The starting design is a 94-residue minibinder that lies against an NTF2-related export protein from Meloidogyne, making contact through its third helix, its fourth helix and the tail that follows. The structures are computed rather than measured, and every effect on binding is a judgement drawn from a model's rating of the interface.

Target sequence: MAYNTNFDQVGQAFIAHYYSKFDVPDVAARTAGLTDLYDADLSFMTFEGTPVRGRAAILEKFGSLQFRSIQHAITMTDCQPLPDGSILVTVIGQLKTDDDPVNSFNHCFVLKPNTTGSFYISNEIFRLILH

Starting binder: QNANGFDDDELREFLAAAREIFKGKKDAEKALDKAQAVVDDPDATPGEIVVQFAKLRGALQLAFLKDPSLDYKVSQVFQFFETGEIFFKFVKGQ

Computed backbone of the complex, before any changes:
């Protein structure tokens, strides 16, 4: 059992990196920038209640979203270490796509270290907050 | 070479450019002040700088959402974060 003592620094950096790669206008560039953040088999996302498993399906889901521009403006990111060296992350922020109204969102991640010491997203939940 | 492992001149140049673009935006200027303070701190660790710049990115995004008239110059600011070098070390090396 080994908690990551750098959990906050790693989580904050990962999240900033993630949205910097997501919030690009070109779908191919977004796909390329996110590919190494997911595992081919082990990553599991629930997007607005719909489960999606594996890197390929997750990236395909993102490519199917109907927008040309997107921005995630993060209000806060909270990180916790887990006993296995993973990092639990929750994000609250505001999301803008195209000329649509701004919506709040919640985005949760479990980041797991791989064999090379990099982190990948093992679990992910995304929800718009509609009020 | 700085003790924090980053090119402080690059960070300071970015902060100066962002401060001009977000001039008059109180929340953005507050976040810029905090980022400036950590770059100016000779004892700041690489992790402390990364955390503060992650928070800065969020604050600048929120300020842009509140005032889209900033749009022309803002792409230069967010390109700094998009290239990802400041965050990249922690994603790949941690």
């Amino acid at each position: 059992m080994a908690y990551n003592t750098n959990f906050d620094q790693v989580g904050q950096a990962f999240i900033a990196h993630y949205y910097s790669k997501f919030d690009v206008p070109d779908v191919a560039a977004r796909t390329a920038g996110l590919t190494d953040l997911y595992d081919a088999d082990l990553s599991f996302m629930t997007f607005e209640g719909t489960p999606v498993r594996g890197r390929a399906a997750i990236l395909e889901k993102f490519g199917s979203l109907q927008f040309r521009s997107i921005q995630h403006a993060i209000t806060m990111t909270d990180c916790q270490p887990l006993p296995d060296g993973s990092i639990l992350v929750t994000v609250i922020g505001q999301l803008k796509t195209d000329d649509d109204p701004v919506n709040s969102f919640n985005h949760c991640f479990v980041l797991k270290p791989n064999t090379t010491g990099s982190f990948y997203i093992s679990n992910e939940i995304f929800r718009l907050i509609l009020h | 070479q700085n003790a924090n492992g980053f090119d402080d001149d690059e960070l300071r140049e970015f902060l100066a450019a962002a401060r001009e673009i977000f001039k008059g935006k109180k929340d953005a200027e507050k976040a810029l002040d905090k980022a400036q303070a950590v770059v100016d701190d000779p004892d700041a660790t690489p992790g402390e700088i990364v955390v503060q710049f992650a928070k800065l990115r969020g604050a600048l995004q929120l300020a842009f959402l509140k005032d889209p008239s900033l749009d022309y110059k803002v792409s230069q600011v967010f390109q700094f974060f998009e290239t990802g070098e400041i965050f990249f070390k922690f994603v790949k090396g941690q």

Along binder helix 3, Val50, Val51 and Ala54 rest on the target helix bearing Gln9, Gln12 and Ala13, and Arg57 forms a salt bridge with target Asp23. Binder Gln61, Leu62, Phe64 and Leu65 cover the target's strands around Ala73. From helix 4, Glu82 reaches target Lys21, while the tail lays Phe87, Phe90 and Val91 around target Ala13.

What happens if the binder takes T45I, L62D, F64Y and E82D together?

Prediction: The mutant ranks far worse than the start and cannot be placed reliably. Binder Leu62 normally lies against target Ala73 and Gln94, where aspartate might bury a charge, but the other mutations may share the blame.

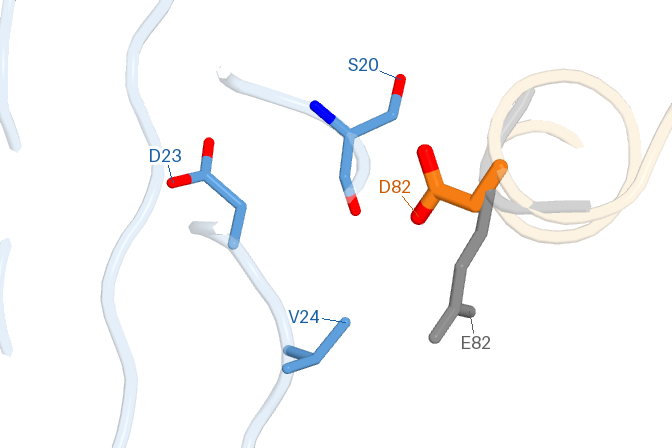
E82D is overlaid on the earlier pose near target Ser20, Asp23 and Val24, with the old side chain gray, the new one orange and target residues blue. Dashes in these pictures mark polar contacts in a single prediction; the text follows the consensus of the predictions, so the two can differ.

What about G47S alone?

Prediction: It is predicted to bind far worse. Gly47, in binder helix 3, only grazes target Gln9, and with serine the binding arrangement becomes uncertain. So faint a contact does not explain so large a loss.

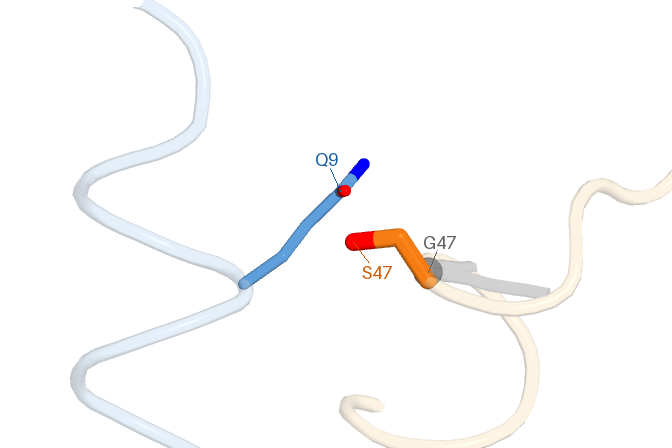
G47S is superimposed on the earlier pose beside target Gln9.

How does the tail respond to V91P?

Prediction: Predicted affinity falls sharply. Binder Val91 sits against target Ala13 and Phe14, whereas the mutant has no dependable placement. Proline restricts the backbone and lacks an amide hydrogen, either of which could unsettle the tail.

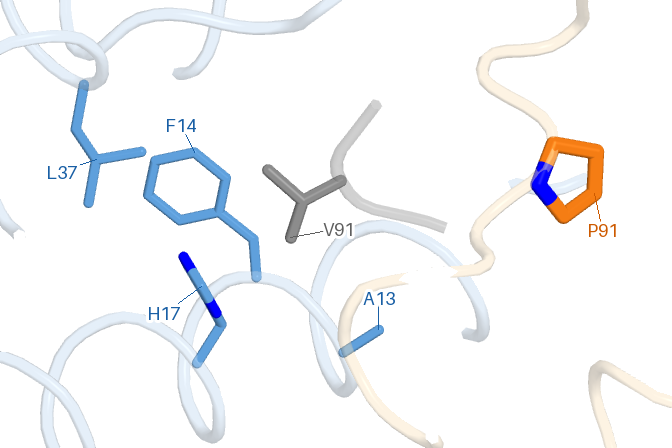
V91P is set on the earlier pose among target Ala13, Phe14, His17 and Leu37.

And what does F88L do, in the same tail?

Prediction: It ranks far better and becomes the best design so far. Binder Phe88 has no consistent target contact, and leucine merely brushes target His17. Nearby, however, binder Val91 gains a backbone-to-backbone hydrogen bond with Phe119 in a target strand. The smaller side chain may therefore act indirectly, letting the tail settle against that strand.

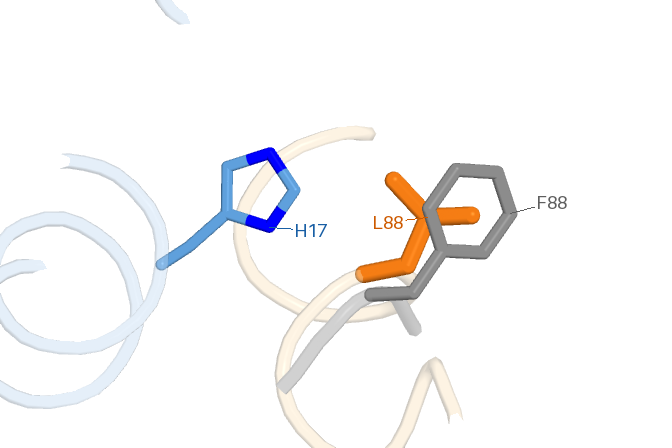
F88L is shown beside target His17.

With Leu88 carried forward, what comes of V51L, R57P, L62V and F81V?

Prediction: The set is expected to hurt badly, and no convincing complex emerges. Proline removes binder Arg57's salt bridge and may distort helix 3, while leucine adds bulk against target Gln9 and Gln12. These effects cannot be separated here.

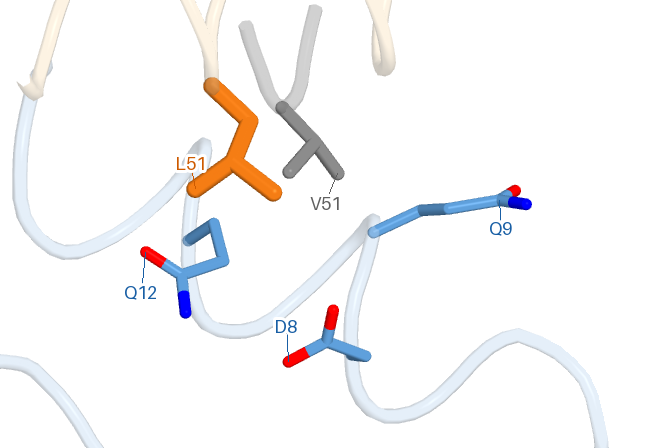
V51L is overlaid on the earlier pose near target Asp8, Gln9 and Gln12.

Where do G47E, R57E, V91I and G93R leave the design?

Prediction: It is far inferior by the score, with its position unresolved. Glutamate in place of binder Arg57 would face the like charge of target Asp23. Repulsion is a plausible cause, though two glycines close to the target also acquire large charged side chains.

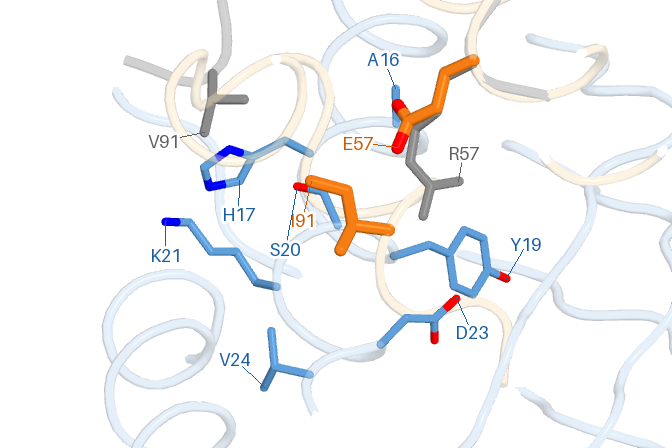
V91I and R57E appear on the earlier pose with target residues including His17, Tyr19 and Asp23.

Does Q61L help or hurt?

Prediction: It is expected to hurt greatly. Binder Gln61 rests on target Ala73, and the leucine mutant finds no trustworthy fit. Although leucine might seem a natural partner for alanine, the surroundings, including target Gln71, may favor a polar group.

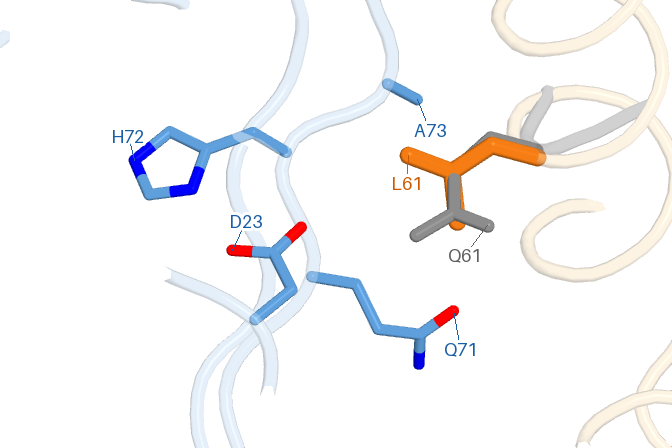
Q61L is superimposed on the earlier pose near target Asp23, Gln71, His72 and Ala73.

What follows from combining G47N, R57Q, Q61S and F87Y?

Prediction: This mutant is predicted to bind better, and all four mutations join Leu88 in the best design so far. Binder Asn47 leans on target Gln9, which glycine hardly reaches. Gln57 gives up the salt bridge but hydrogen-bonds to the backbone of target Ala16. Ser61 stays against target Ala73 and adds a hydrogen bond to target Gln71, while Tyr87 keeps the ring's contacts with target Ala13, Ala16 and His17. Binder Leu65 also picks up target Leu95. Shorter polar side chains may seat helix 3 more snugly, but no single mutation can take the credit.

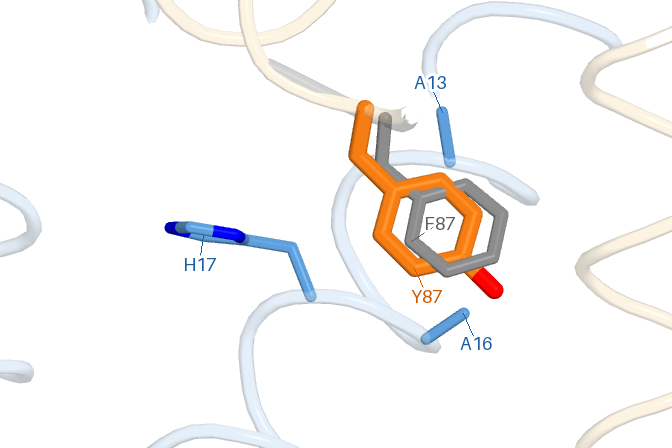
F87Y is shown with target Ala13, Ala16 and His17.

How does K92S fare on this background?

Prediction: It ranks far worse. Lysine and serine at this tail position both make a backbone hydrogen bond with target Ser118, so the contacts leave the drop unexplained.

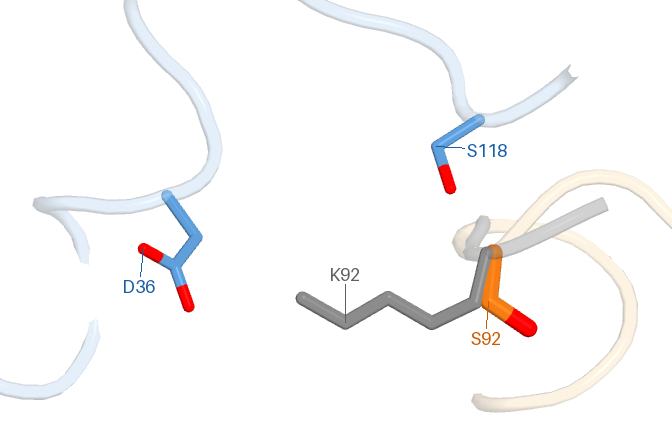
K92S is shown near target Asp36 and Ser118.

What would you expect from G58S, L65A, V91I and G93K?

Prediction: Predicted affinity falls steeply, and the binder's placement is in doubt. Binder Leu65 spans target Gln71, Ala73, Gln94, Leu95 and Lys96, a surface that alanine is probably too small to cover. Replacing the two glycines could also crowd the interface.

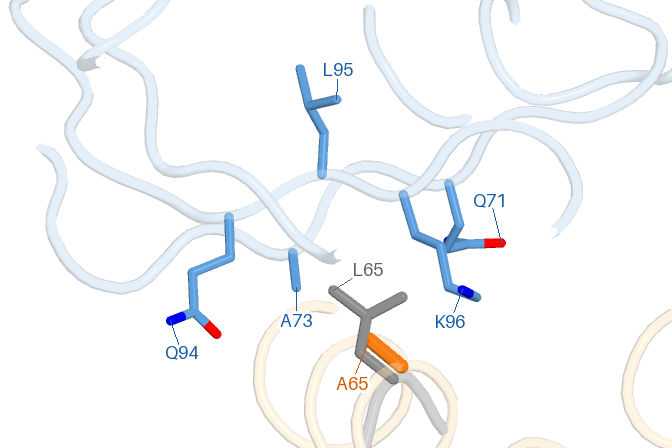
L65A is set on the earlier pose against target Gln71, Ala73, Gln94, Leu95 and Lys96.

What if the mutations are L62N, F64I, L65E and Y87R?

Prediction: The mutant is predicted to bind far worse and has no credible docked arrangement. Both binder leucines on the target's strands turn polar or charged, and the aromatic rings facing target Gln71 and His17 disappear. Lost nonpolar packing across both patches is a likely reason.

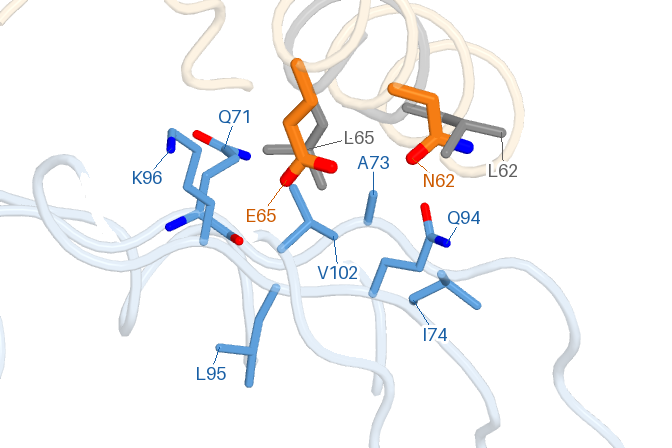
L65E and L62N are overlaid on the earlier pose by target residues including Ala73, Gln94 and Lys96.

What does V91I do by itself?

Prediction: It is superior by the score and is kept in the best design so far. Isoleucine retains valine's contacts with target Phe14 and His17 and the backbone bond to Phe119, and it also reaches Ala13. Binder Gly93 gains a backbone hydrogen bond with target Ser118. One extra carbon seems to fill spare room while preserving the branched shape that suits an extended backbone. The earlier losing sets containing V91I thus probably owe their results to its companions.

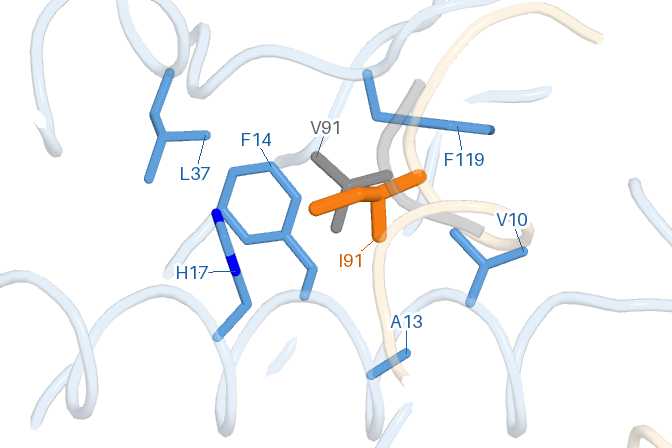
V91I is shown among target Val10, Ala13, Phe14, His17, Leu37 and Phe119.

With Ile91 in place, what is the effect of A54G?

Prediction: It ranks far worse, with no reliable fit. Binder Ala54 presses its methyl group against target Gln12. Glycine removes that group and tends to loosen helices, and either change could account for the loss.

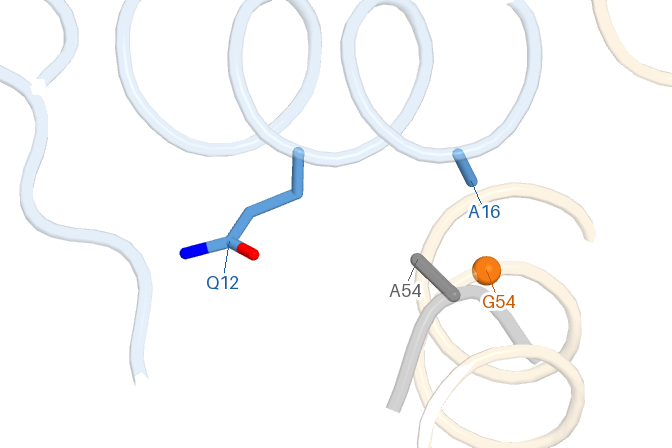
A54G is superimposed on the earlier pose beside target Gln12 and Ala16.

How do F78L, E82D, Y87R and I91M perform as a group?

Prediction: They are expected to hurt severely, leaving the complex ill defined. Binder Phe78 touches target Gln71, and Glu82 by now forms a salt bridge with target Lys21 that a shorter aspartate might miss. The tail also trades its ring and its branched isoleucine for flexible chains, so several causes are possible.

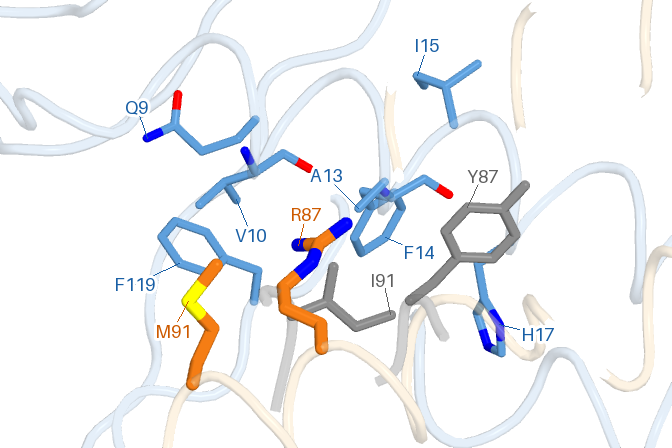
I91M and Y87R appear on the earlier pose with target residues including Ala13, Phe14, His17 and Phe119.

What is your guess for V51N, L65A, Y87D and G93K?

Prediction: The mutant is far inferior by the score, and its orientation is uncertain. Binder Val51 and Tyr87 both lie on the target helix, where small polar replacements would probably pack poorly. Trimming Leu65 may weaken the hold on the strands as well.

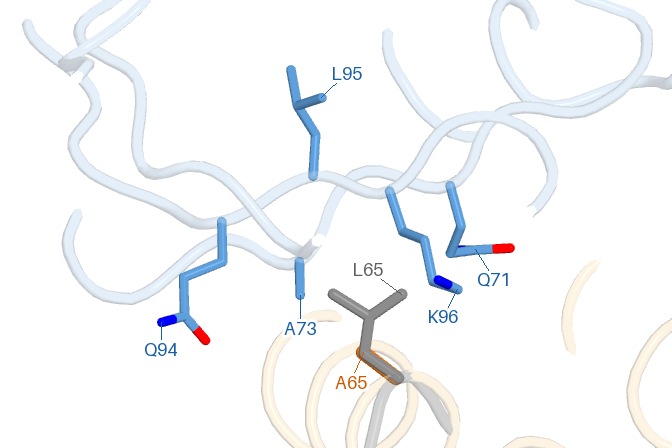
L65A is overlaid on the earlier pose near target Gln71, Ala73, Gln94, Leu95 and Lys96.

Which way do F64Y, L65K, F81H and G93Q move the design?

Prediction: Predicted affinity falls a long way, and no clear binding mode remains. Lysine replacing binder Leu65 would bring positive charge close to target Lys96. That may contribute, though binder Phe64, Phe81 and Gly93 all have target contacts that could suffer too.

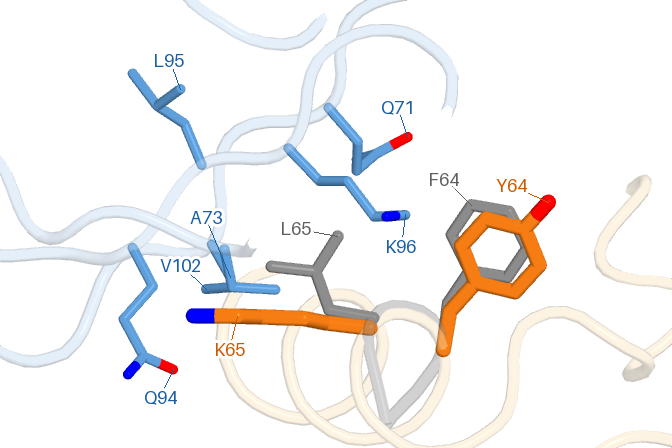
L65K and F64Y are set on the earlier pose by target residues including Gln71, Ala73 and Lys96.

What does Y87L do on its own?

Prediction: It is predicted to bind far worse and cannot be positioned with confidence. Binder Tyr87 covers target Ala13, Ala16 and His17, as phenylalanine does in earlier designs. A broad, flat ring seems to matter more than hydrophobicity alone, which also fits the losses in sets carrying arginine or aspartate here.

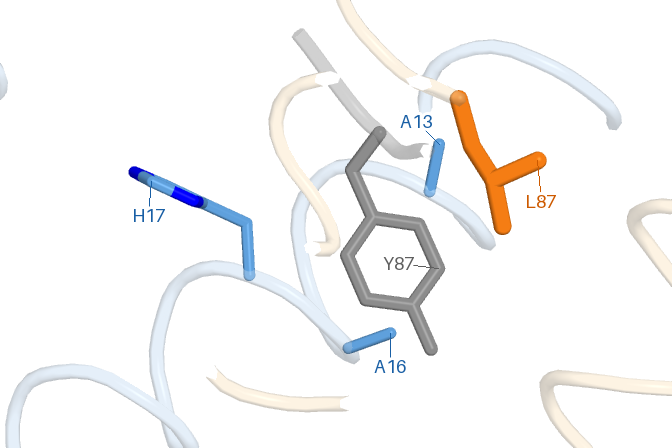
Y87L is superimposed on the earlier pose against target Ala13, Ala16 and His17.

The best design overall carries G47N, R57Q, Q61S, F87Y, F88L and V91I. It ranks far better than the start, and its interface is predicted with confidence.

Final binder: QNANGFDDDELREFLAAAREIFKGKKDAEKALDKAQAVVDDPDATPNEIVVQFAKLQGALSLAFLKDPSLDYKVSQVFQFFETGEIYLKFIKGQ

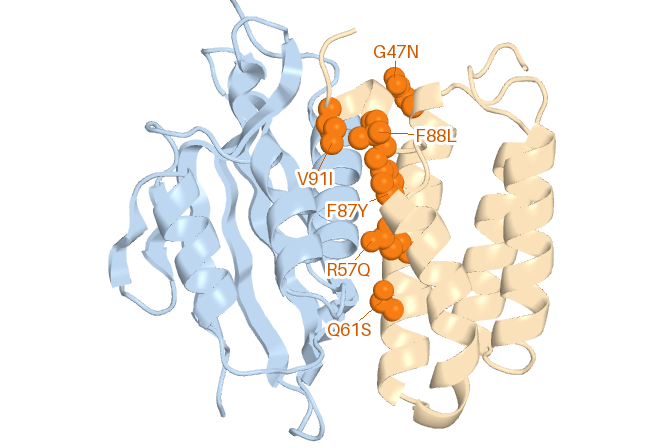
The whole final complex is shown with the target pale blue, the binder pale orange and the side chains that differ from the start as orange spheres.

What, then, does this target want from a binder? In the binder's tail, the predictions favor an aromatic ring at 87, leucine over phenylalanine at 88, and isoleucine at 91, where the backbone pairs with target Phe119. They also favor keeping Lys92, for reasons the contacts do not reveal.

On binder helix 3, they favor compact nonpolar residues at 51 and 54 against the target helix, and larger hydrophobic ones at 62, 64 and 65 over the strands. Neutral polar Asn47, Gln57 and Ser61 complete that face, while Glu82 on helix 4 pairs with target Lys21. Most of these preferences rest on combined mutations and are correspondingly less certain.

The predictions argue against serine at binder position 47 or 92, glycine at 54, leucine at 61 or 87, and proline at 91. More tentatively, they discourage putting charge at 62, 65 or 87, shrinking Leu65, or giving Gly93 a long side chain.